# Side chains along a shared strand: a minibinder for a helix-turn-helix domain-containing protein

An exposed β-strand offers backbone hydrogen bonds to almost any partner strand, so a binder must also suit the side chains around it. On this target, a helix-turn-helix domain-containing protein, the strand ran from a hydrophobic patch past small hydroxyl-bearing residues to an acidic end, with a helix alongside.

Target sequence: MSHRAATEPIGSALRIAPGFSATTVDDETGIETTLDAIYDADAGKYVVTTIVNRAIRPGFDEIALRHTAPQAILQVAVPQCVAVKLDKGWTTISELTQAEGRIIPDWLASEVVKRGTKTERMEVIQILYGASALAGLPPVRTVQVELGVPHRTASDWIGKARAAGYLKGMSYTPGRQADE

Starting binder, 94 residues: SLIEEYKSVFYELIKEAMKQDTSTDENLRKIAREIRDKFKEIVGPPEIILVGAYIKREKNILVVEAQVGNLTFIFEVDLKTREVFYRKYVEVNF

The predicted pose of the binder on its target:
């Protein structure tokens, strides 16, 4: 069901929803926020095109009405928009991380580190980079944790995947994310 | 409403689950799976139901994210008092 909205391929192992809307109702502030976002291939990320903040009860937080930022909404929504192809078919990032605590299985991580064929490794790097960067999470750290490799190795493998064209349509800007 | 019904069911399940040991990631994963399975039993099988739980150590809280279909409910648990707070939901549409 959820992965069926991920209709647009980016790379060989990822699909994404071309756009989405999200509504949040924050009980503490009394503010409803609705946003629309679209994937921008040139920017390599989801771009918010509309934000509407609306008070829905008396005693709402007037500061939150004026200053609600979209980052927390995107962090919940984008993992539902991105699907990866693993041995058992398409699965959203949300399903993998909430149910399993990781994106790729231990045996695949071990095999990629041990055997290291260029194509297999590049596809795993594509999955890990896309799953993190599109959700606003740091890709180098994601590769380190998932594959159990040092920062230098993760950075090197990302660089090689990018040079080989595996990361087209995916970008990450450090220091721009909400707290994680 | 359906949102209020789901919120209330998750709230009660989380309250009961917080009587267990929450100090390890293994226990949190077990608790999350238990909440998911009990919710599925109450509301039936056709929806995607995902539950995740993680600690924000700097705030000494446990965050529980409970997804059913396109709705994700966010709860916080004060680890000192074990009190459960509902915060918000996020609904995603395509």
């Amino acid at each position: 069901m959820s992965h069926r909205a991920a209709t647009e391929p980016i790379g060989s192992a990822l699909r994404i929803a071309p756009g989405f809307s999200a509504t949040t109702v924050d009980d503490e502030t009394g503010i409803e926020t609705t946003l629309d976002a679209i994937y921008d291939a040139d920017a390599g990320k989801y771009v918010v095109t509309t934000i509407v903040n609306r008070a829905i009860r008396p005693g709402f937080d007037e500061i939150a009405l004026r200053h609600t930022a979209p980052q927390a909404i995107l962090q919940v929504a984008v993992p539902q928009c991105v699907a990866v192809k693993l041995d058992k078919g398409w699965t959203t990032i949300s399903e993998l991380t909430q149910a399993e605590g990781r994106i790729i299985p231990d045996w695949l991580a071990s095999e990629v580190v041990k055997r290291g064929t260029k194509t297999e490794r590049m596809e795993v790097i594509q999955i890990l980079y896309g799953a993190s960067a599109l959700a606003g999470l740091p890709p180098v750290r994601t590769v380190q944790v998932e594959l159990g490799v040092p920062h230098r190795t993760a950075s090197d493998w990302i660089g090689k995947a990018r040079a080989a064209g595996y990361l087209k349509g995916m970008s990450y800007t450090p220091g721009r994310q909400a707290d994680e | 409403s359906l949102i209020e019904e789901y919120k209330s069911v998750f709230y009660e399940l989380i309250k009961e689950a917080m009587k267990q040991d929450t100090s390890t990631d293994e226990n949190l994963r077990k608790i999350a799976r238990e909440i998911r399975d009990k919710f599925k039993e109450i509301v039936g099988p056709p929806e995607i139901i995902l539950v995740g739980a993680y600690i924000k150590r700097e705030k000494n809280i446990l965050v529980v994210e409970a997804q059913v279909g396109n709705l994700t409910f966010i709860f916080e648990v004060d680890l000192k008092t074990r009190e459960v707070f509902y915060r918000k939901y996020v609904e995603v549409n395509f």

All structures and binding effects described here were computed, and none was measured.

In the starting model, the binder's fourth strand paired with target residues Ser21 to Asp27. Binder Val90 and Val92 faced the target helix bearing Val76, Ala77 and Gln80, and the terminal Phe94 lay against target Ala5, Ala17, Phe20 and Cys81. On the binder's first strand, Leu50 met target Ser94, Glu95 and Gln98.

## The helix-facing side of the paired strand

The first mutant was Arg29→Leu/Val51→Tyr/Val92→Trp. Arg29 had grazed target Glu100 and Gly101, Val51 had grazed Gln98, and Val92 had nestled among Phe20, Ala77 and Gln80. Predicted affinity fell, and the starting sequence remained the working design. Trp92 met target Ala22 and Gln80, while binder Thr72 lost its hydrogen bond to Gln80. The indole may have been too bulky, although the other replacements could have contributed.

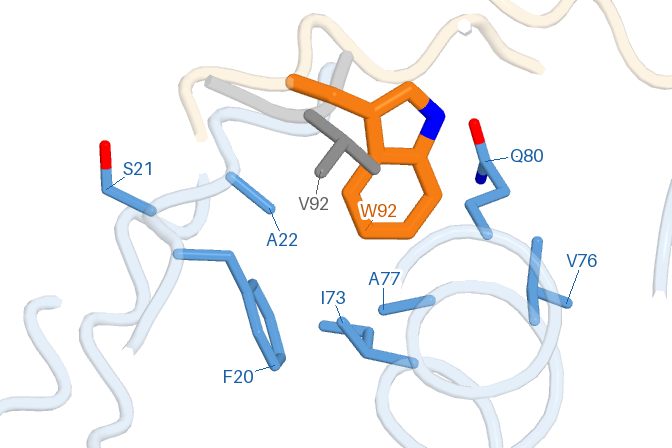
Val92→Trp near target Phe20, Ala22, Ala77 and Gln80, with the old side chain gray, the new one orange and target residues blue. Throughout, dashed lines are the polar contacts of just the one model drawn; the text counts only contacts that most of the models share.

In Arg29→Ala/Tyr54→His/Val90→Glu, the main contact at stake was Val90 against target Val76; Arg29 was peripheral and Tyr54 had no stable partner. The modelled interface improved, and this became the working design. Glu90 reached target Ala22, Thr24, Ile73 and Val76 and hydrogen-bonded to the Ala77 backbone. Since Ala29 and His54 made no lasting contact, Glu90 was the likeliest contributor, though it was not isolated.

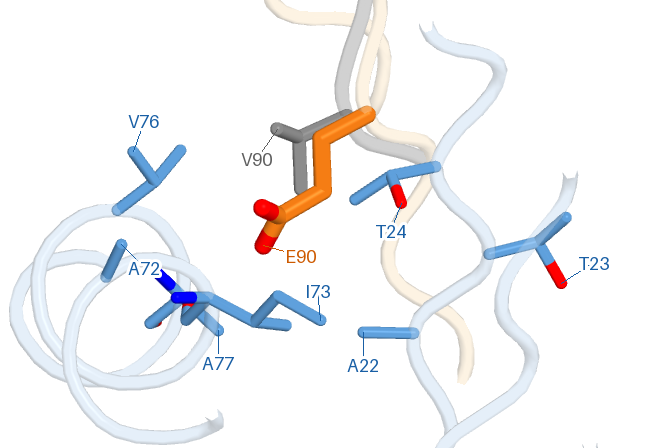
Val90→Glu among target Ala22, Thr24, Ile73, Val76 and Ala77.

Ile49→Leu/Tyr89→Leu/Val92→Ile altered a faint contact with target Gln98, packing on Val25, and the Phe20 site, respectively. It was predicted to be tolerated but was not adopted. Leu89 kept the backbone bond to target Val25 without the ring's packing, and Ile92 kept valine's partners, suggesting room for an extra carbon.

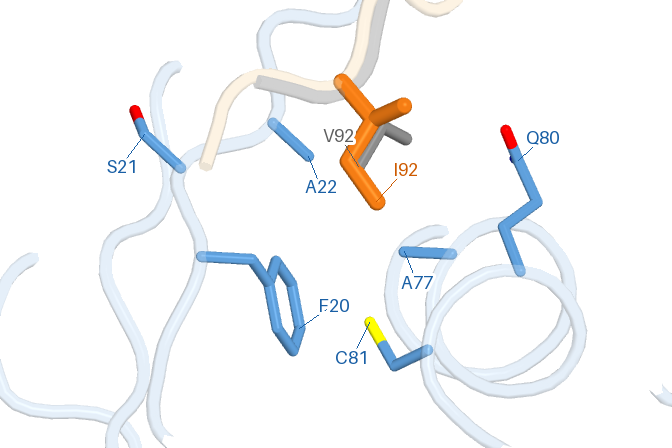
Val92→Ile beside target Phe20, Ala77 and Gln80.

## Along the strand to the C-terminus

Next came Tyr86→Ala/Glu91→Arg/Asn93→Ser. Tyr86 had rested on target Asp27, while Glu91 and Asn93 had paired with the Thr23 and Ser21 backbones. Predicted affinity held level, and the working design stayed. Both backbone bonds survived, probably explaining why even a charge reversal passed. Ala86 only brushed target Asp27, but binder Lys7 and Arg87 gained salt bridges to Asp27 and Glu28.

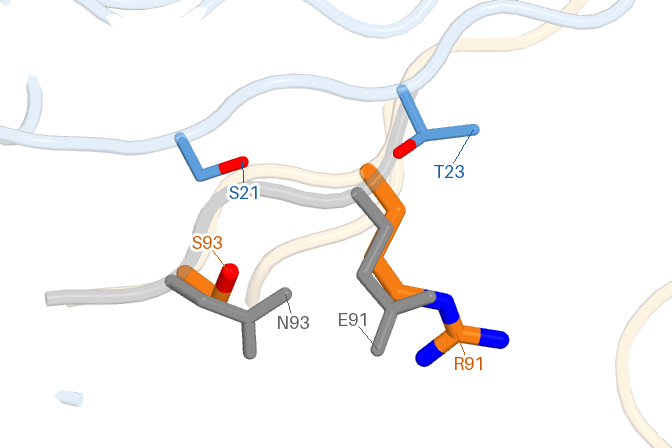
Glu91→Arg/Asn93→Ser opposite target Thr23 and Ser21.

Tyr89→Thr/Val92→Trp/Phe94→Trp changed the residue covering target Val25 and both residues touching Phe20. This mutant scored far below the working design and could not be placed reliably on the target. Two indoles may have overcrowded the hydrophobic patch, but there were no dependable contacts to confirm it.

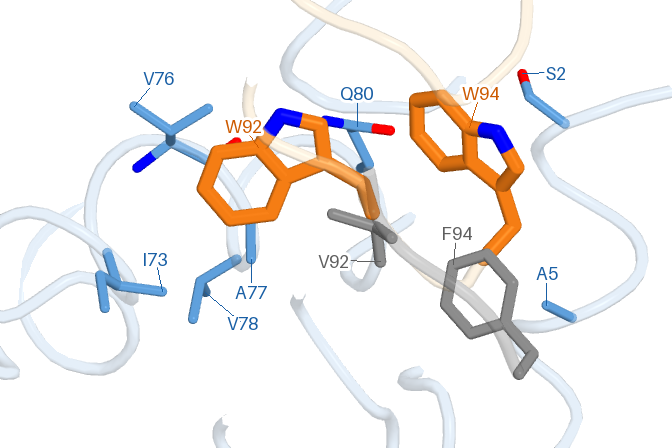
Val92→Trp/Phe94→Trp laid onto the earlier design's pose, near target Ala5, Val76, Ala77 and Gln80.

Lys88→Arg, at a residue lying against target Asp26, left predicted affinity about the same and was not retained. Arginine preserved that contact and the positive charge, a plausible match for an acidic neighbor, although binder Glu90 lost its bond to target Ala77.

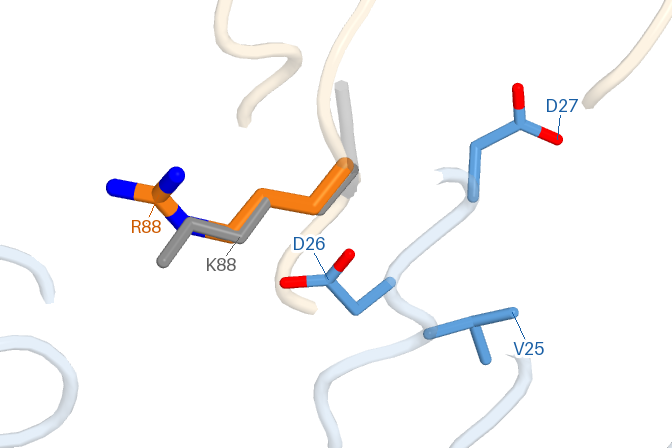
Lys88→Arg beside target Val25, Asp26 and Asp27.

Tyr89→Asn/Asn93→Phe/Phe94→Tyr involved the backbone partners of target Val25 and Ser21 and the ring in the hydrophobic patch. The modelled interface deteriorated severely. The binder sat differently, with none of the new residues in stable contact. Added polarity at positions 89 and 94 may have been responsible, but Phe93 could not be excluded.

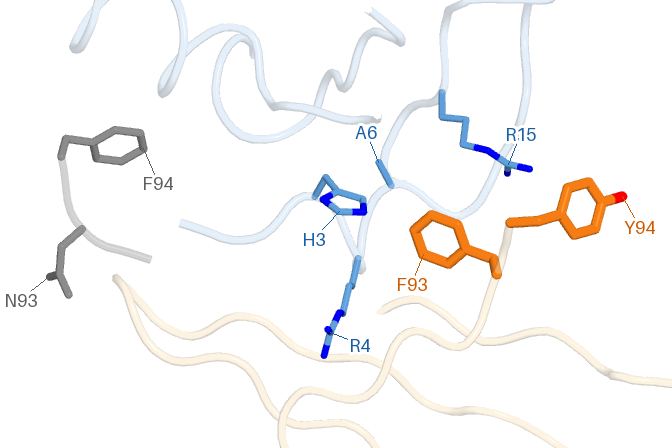
Asn93→Phe/Phe94→Tyr with the old binder laid onto the new pose, near target His3, Arg4, Ala6 and Arg15.

## The acidic end and the flanking contacts

Before Arg36→Thr/Ile48→Tyr/Tyr86→Gly, Arg36 had skimmed target Gln98, Ile48 had skimmed Met1, Ser2 and Glu95, and Tyr86 had covered Asp27. The mutant scored level with the working design, which was kept. Thr36 and Tyr48 found no steady partner, and Gly86 scarcely reached target Glu28. Binder Lys7 formed a salt bridge with target Asp27, perhaps compensating for the missing ring.

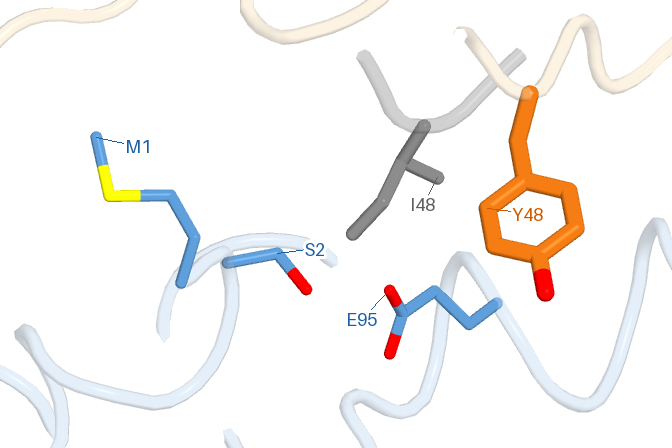
Ile48→Tyr near target Met1, Ser2 and Glu95.

Arg87→Asn changed only the backbone partner of target Asp27. Predicted affinity decreased sharply. The backbone bond persisted, but the binder shifted: Leu50 left target Ser94 and Glu95, and Glu90 lost its bond to Ala77. Arginine's charge near target Asp27 and Glu28 may have helped orient the whole binder.

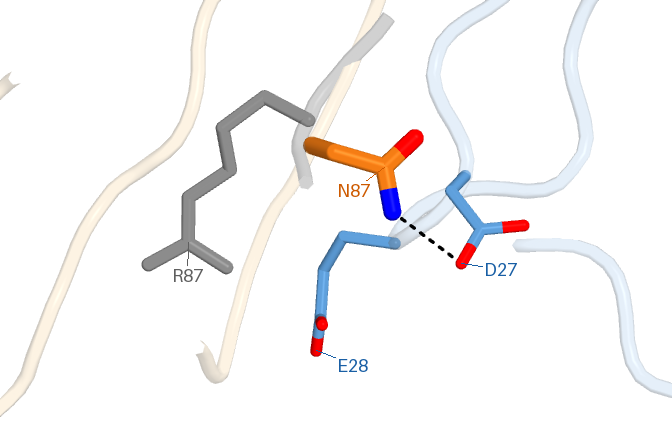
Arg87→Asn beside target Asp27 and Glu28.

Arg36→Val/Ile48→Thr/Phe94→Leu combined two marginal positions with the ring that touched target Ala5, Ala17, Phe20 and Cys81. It was predicted to be damaging. None of the new side chains held a contact. Lost terminal packing offered an explanation, but the blame could not be assigned to Leu94 alone.

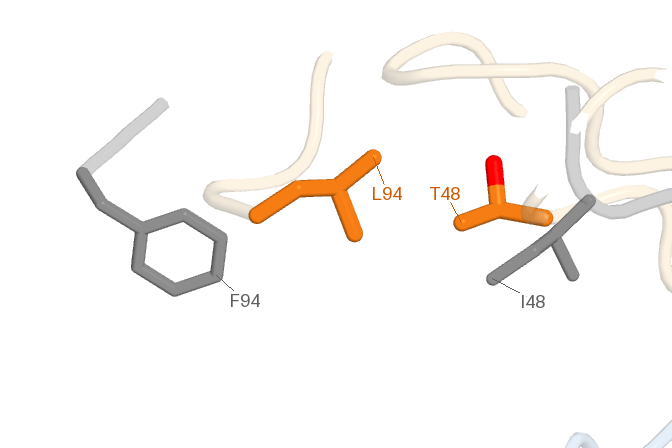
Ile48→Thr/Phe94→Leu with the old binder laid onto the new pose and no target residue near enough to draw.

In Ala29→Arg/Ile48→Glu/Glu90→Val, Ala29 had been free of the target, Ile48 had grazed its Glu95, and Glu90 had spanned its strand and helix. The mutant scored below the working design. Val90 touched only target Val76, and Glu48 put a negative charge near target Glu95. Either reduced contact or repulsion could have accounted for the decline.

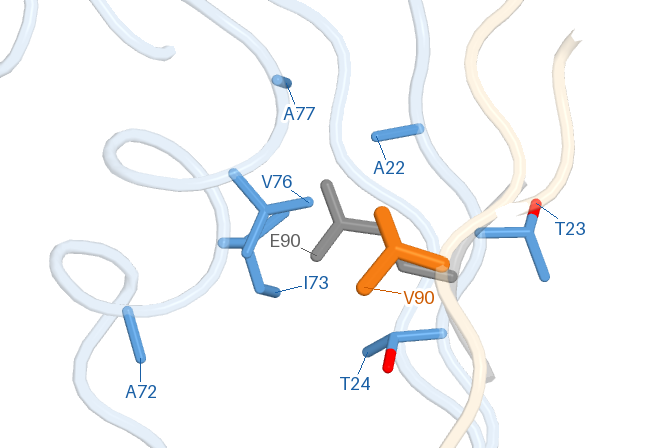
Glu90→Val among target Ala22, Thr24, Ile73, Val76 and Ala77.

Val51→Arg/Lys88→Arg/Tyr89→Thr replaced a light touch on target Gln98 and packing against Asp26 and Val25. Predicted affinity fell steeply, and no trustworthy arrangement emerged. Because Arg88 alone had been tolerated, suspicion rested on Arg51, Thr89 or the combination.

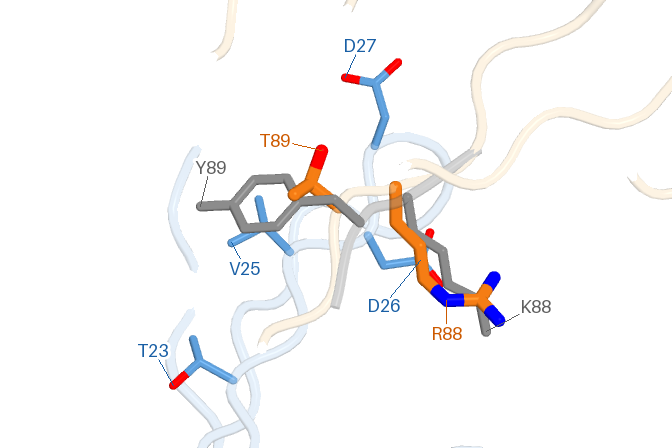
Lys88→Arg/Tyr89→Thr laid onto the earlier design's pose, beside target Val25 and Asp26.

## The hydrophobic patch

Phe94→Leu was then made alone, removing the ring from target Ala5, Ala17, Phe20 and Cys81. It was predicted to be tolerated, though not carried forward. Leu94 still reached target Ala5 and Cys81, so a smaller hydrophobe apparently sufficed. The earlier loss with Leu94 therefore seemed to depend on the accompanying replacements.

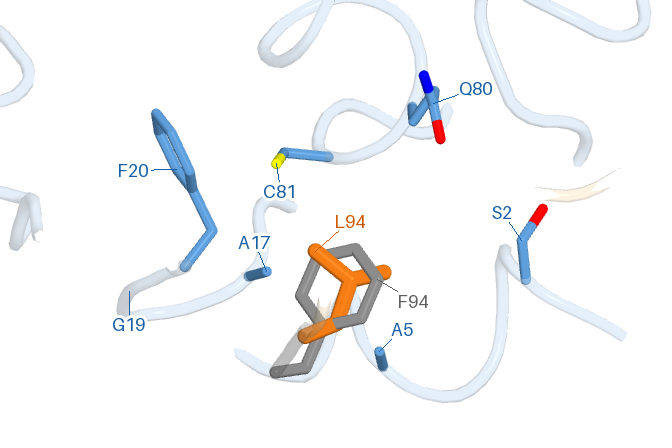
Phe94→Leu among target Ala5, Ala17, Phe20 and Cys81.

Val92→Trp alone enlarged the residue between target Phe20, Ala77 and Gln80. The modelled interface deteriorated greatly. Trp92 touched target Phe20, Ala22, Val76 and Ala77, while binder Thr72 lost Val76 and binder Glu90 lost Ala22. The indole appeared to win its contacts by displacing its neighbors, in a space suited to valine or isoleucine.

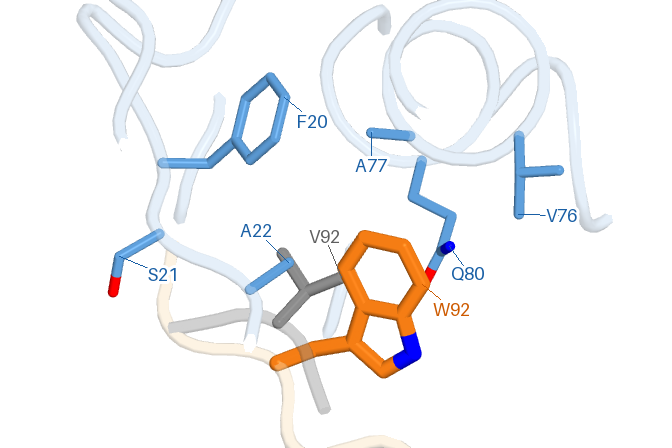
Val92→Trp among target Phe20, Ala22, Val76 and Ala77.

## The strand's center and the outer rim

Glu90→Thr shortened the side chain that had touched target Ala22, Thr24, Ile73 and Val76 and bonded to Ala77. Predicted affinity rose, making this the working design. Thr90 hydrogen-bonded to target Thr24 and stayed against Val76, while binder Lys88 and Phe94 gained contacts with Thr24 and Gln80, respectively. Threonine probably served both the polar and nonpolar neighbors without the cost of partly burying a charge.

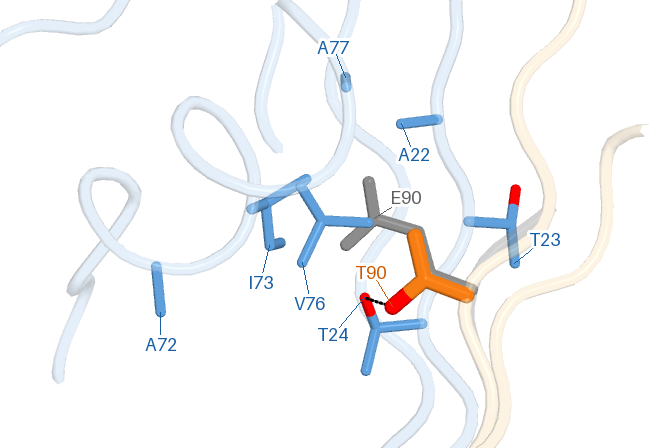
Glu90→Thr near target Thr24, Val76 and Ala77.

Leu50→Phe, at a residue now resting only on target Gln98, made no clear difference to predicted affinity and was set aside. The ring added target Thr97, but extra packing at this rim apparently counted for little.

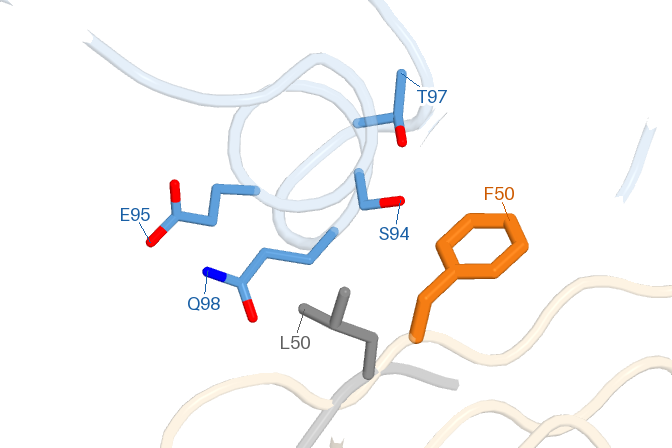
Leu50→Phe beside target Ser94, Glu95, Thr97 and Gln98.

Thr90→Val exchanged a hydroxyl for a methyl group between target Thr24 and Val76. Predicted affinity decreased, so Thr90 stayed. Valine kept the Val76 contact but lost the side-chain bond to Thr24, and a returning bond from the binder's Tyr89 backbone did not make up for it. The similar shapes pointed to the hydroxyl as threonine's advantage.

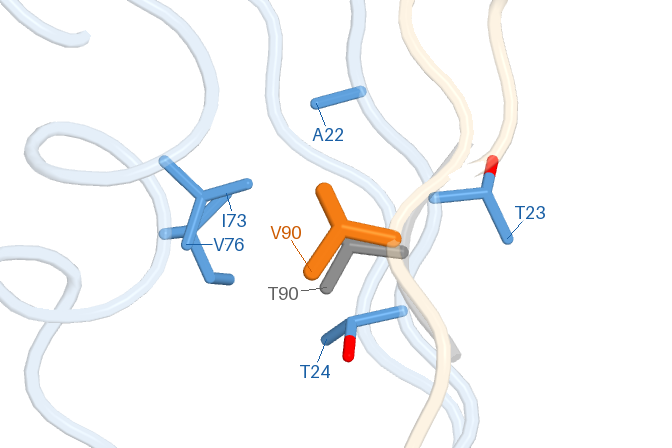
Thr90→Val near target Thr24 and Val76.

Glu58→Arg reversed the charge of a loop residue without a stable target partner. It scored about even with the working design and was not kept. Arg58 reached target Glu180 and binder Lys56 reached Asp179, possibly to little effect because chain ends tend to be mobile.

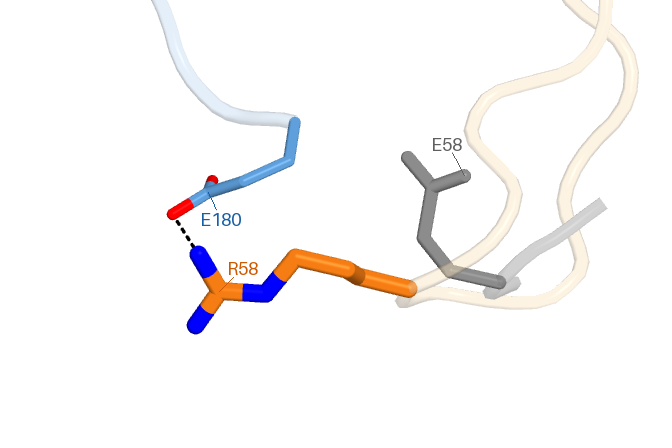
Glu58→Arg beside target Glu180.

## The interface as a whole

The best design carried Arg29→Ala/Tyr54→His/Val90→Thr and scored above the start, with a confidently modelled interface.

Final sequence: SLIEEYKSVFYELIKEAMKQDTSTDENLAKIAREIRDKFKEIVGPPEIILVGAHIKREKNILVVEAQVGNLTFIFEVDLKTREVFYRKYTEVNF

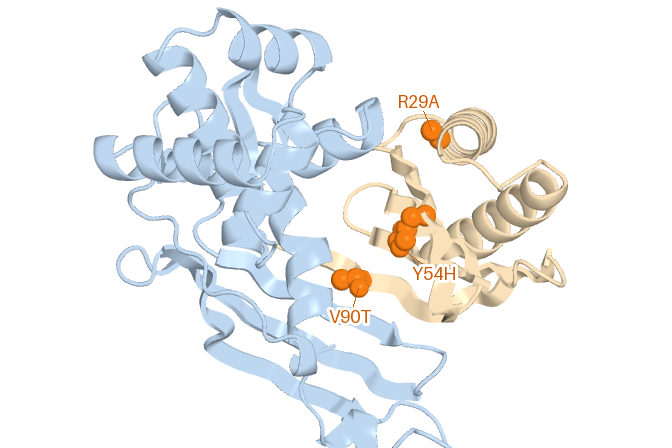
The final complex, with the target pale blue, the binder pale orange and side chains that differ from the start as orange spheres.

The predictions favored a binder strand paired through residues 87, 89, 91 and 93 with target Asp27, Val25, Thr23 and Ser21. On its helix-facing side, they favored threonine at 90 to bridge target Thr24 and Val76, a compact branched hydrophobe at 92, and phenylalanine or leucine at 94. At the acidic end they favored arginine at 87 and accepted lysine or arginine at 88. Tyrosine or leucine served at 89, while side chains at 86, 91 and 93 had some latitude.

The clearest predicted liabilities were tryptophan at 92 and asparagine at 87. Small polar residues at 89 and an acid at 48 also looked best avoided, although they appeared only alongside other replacements.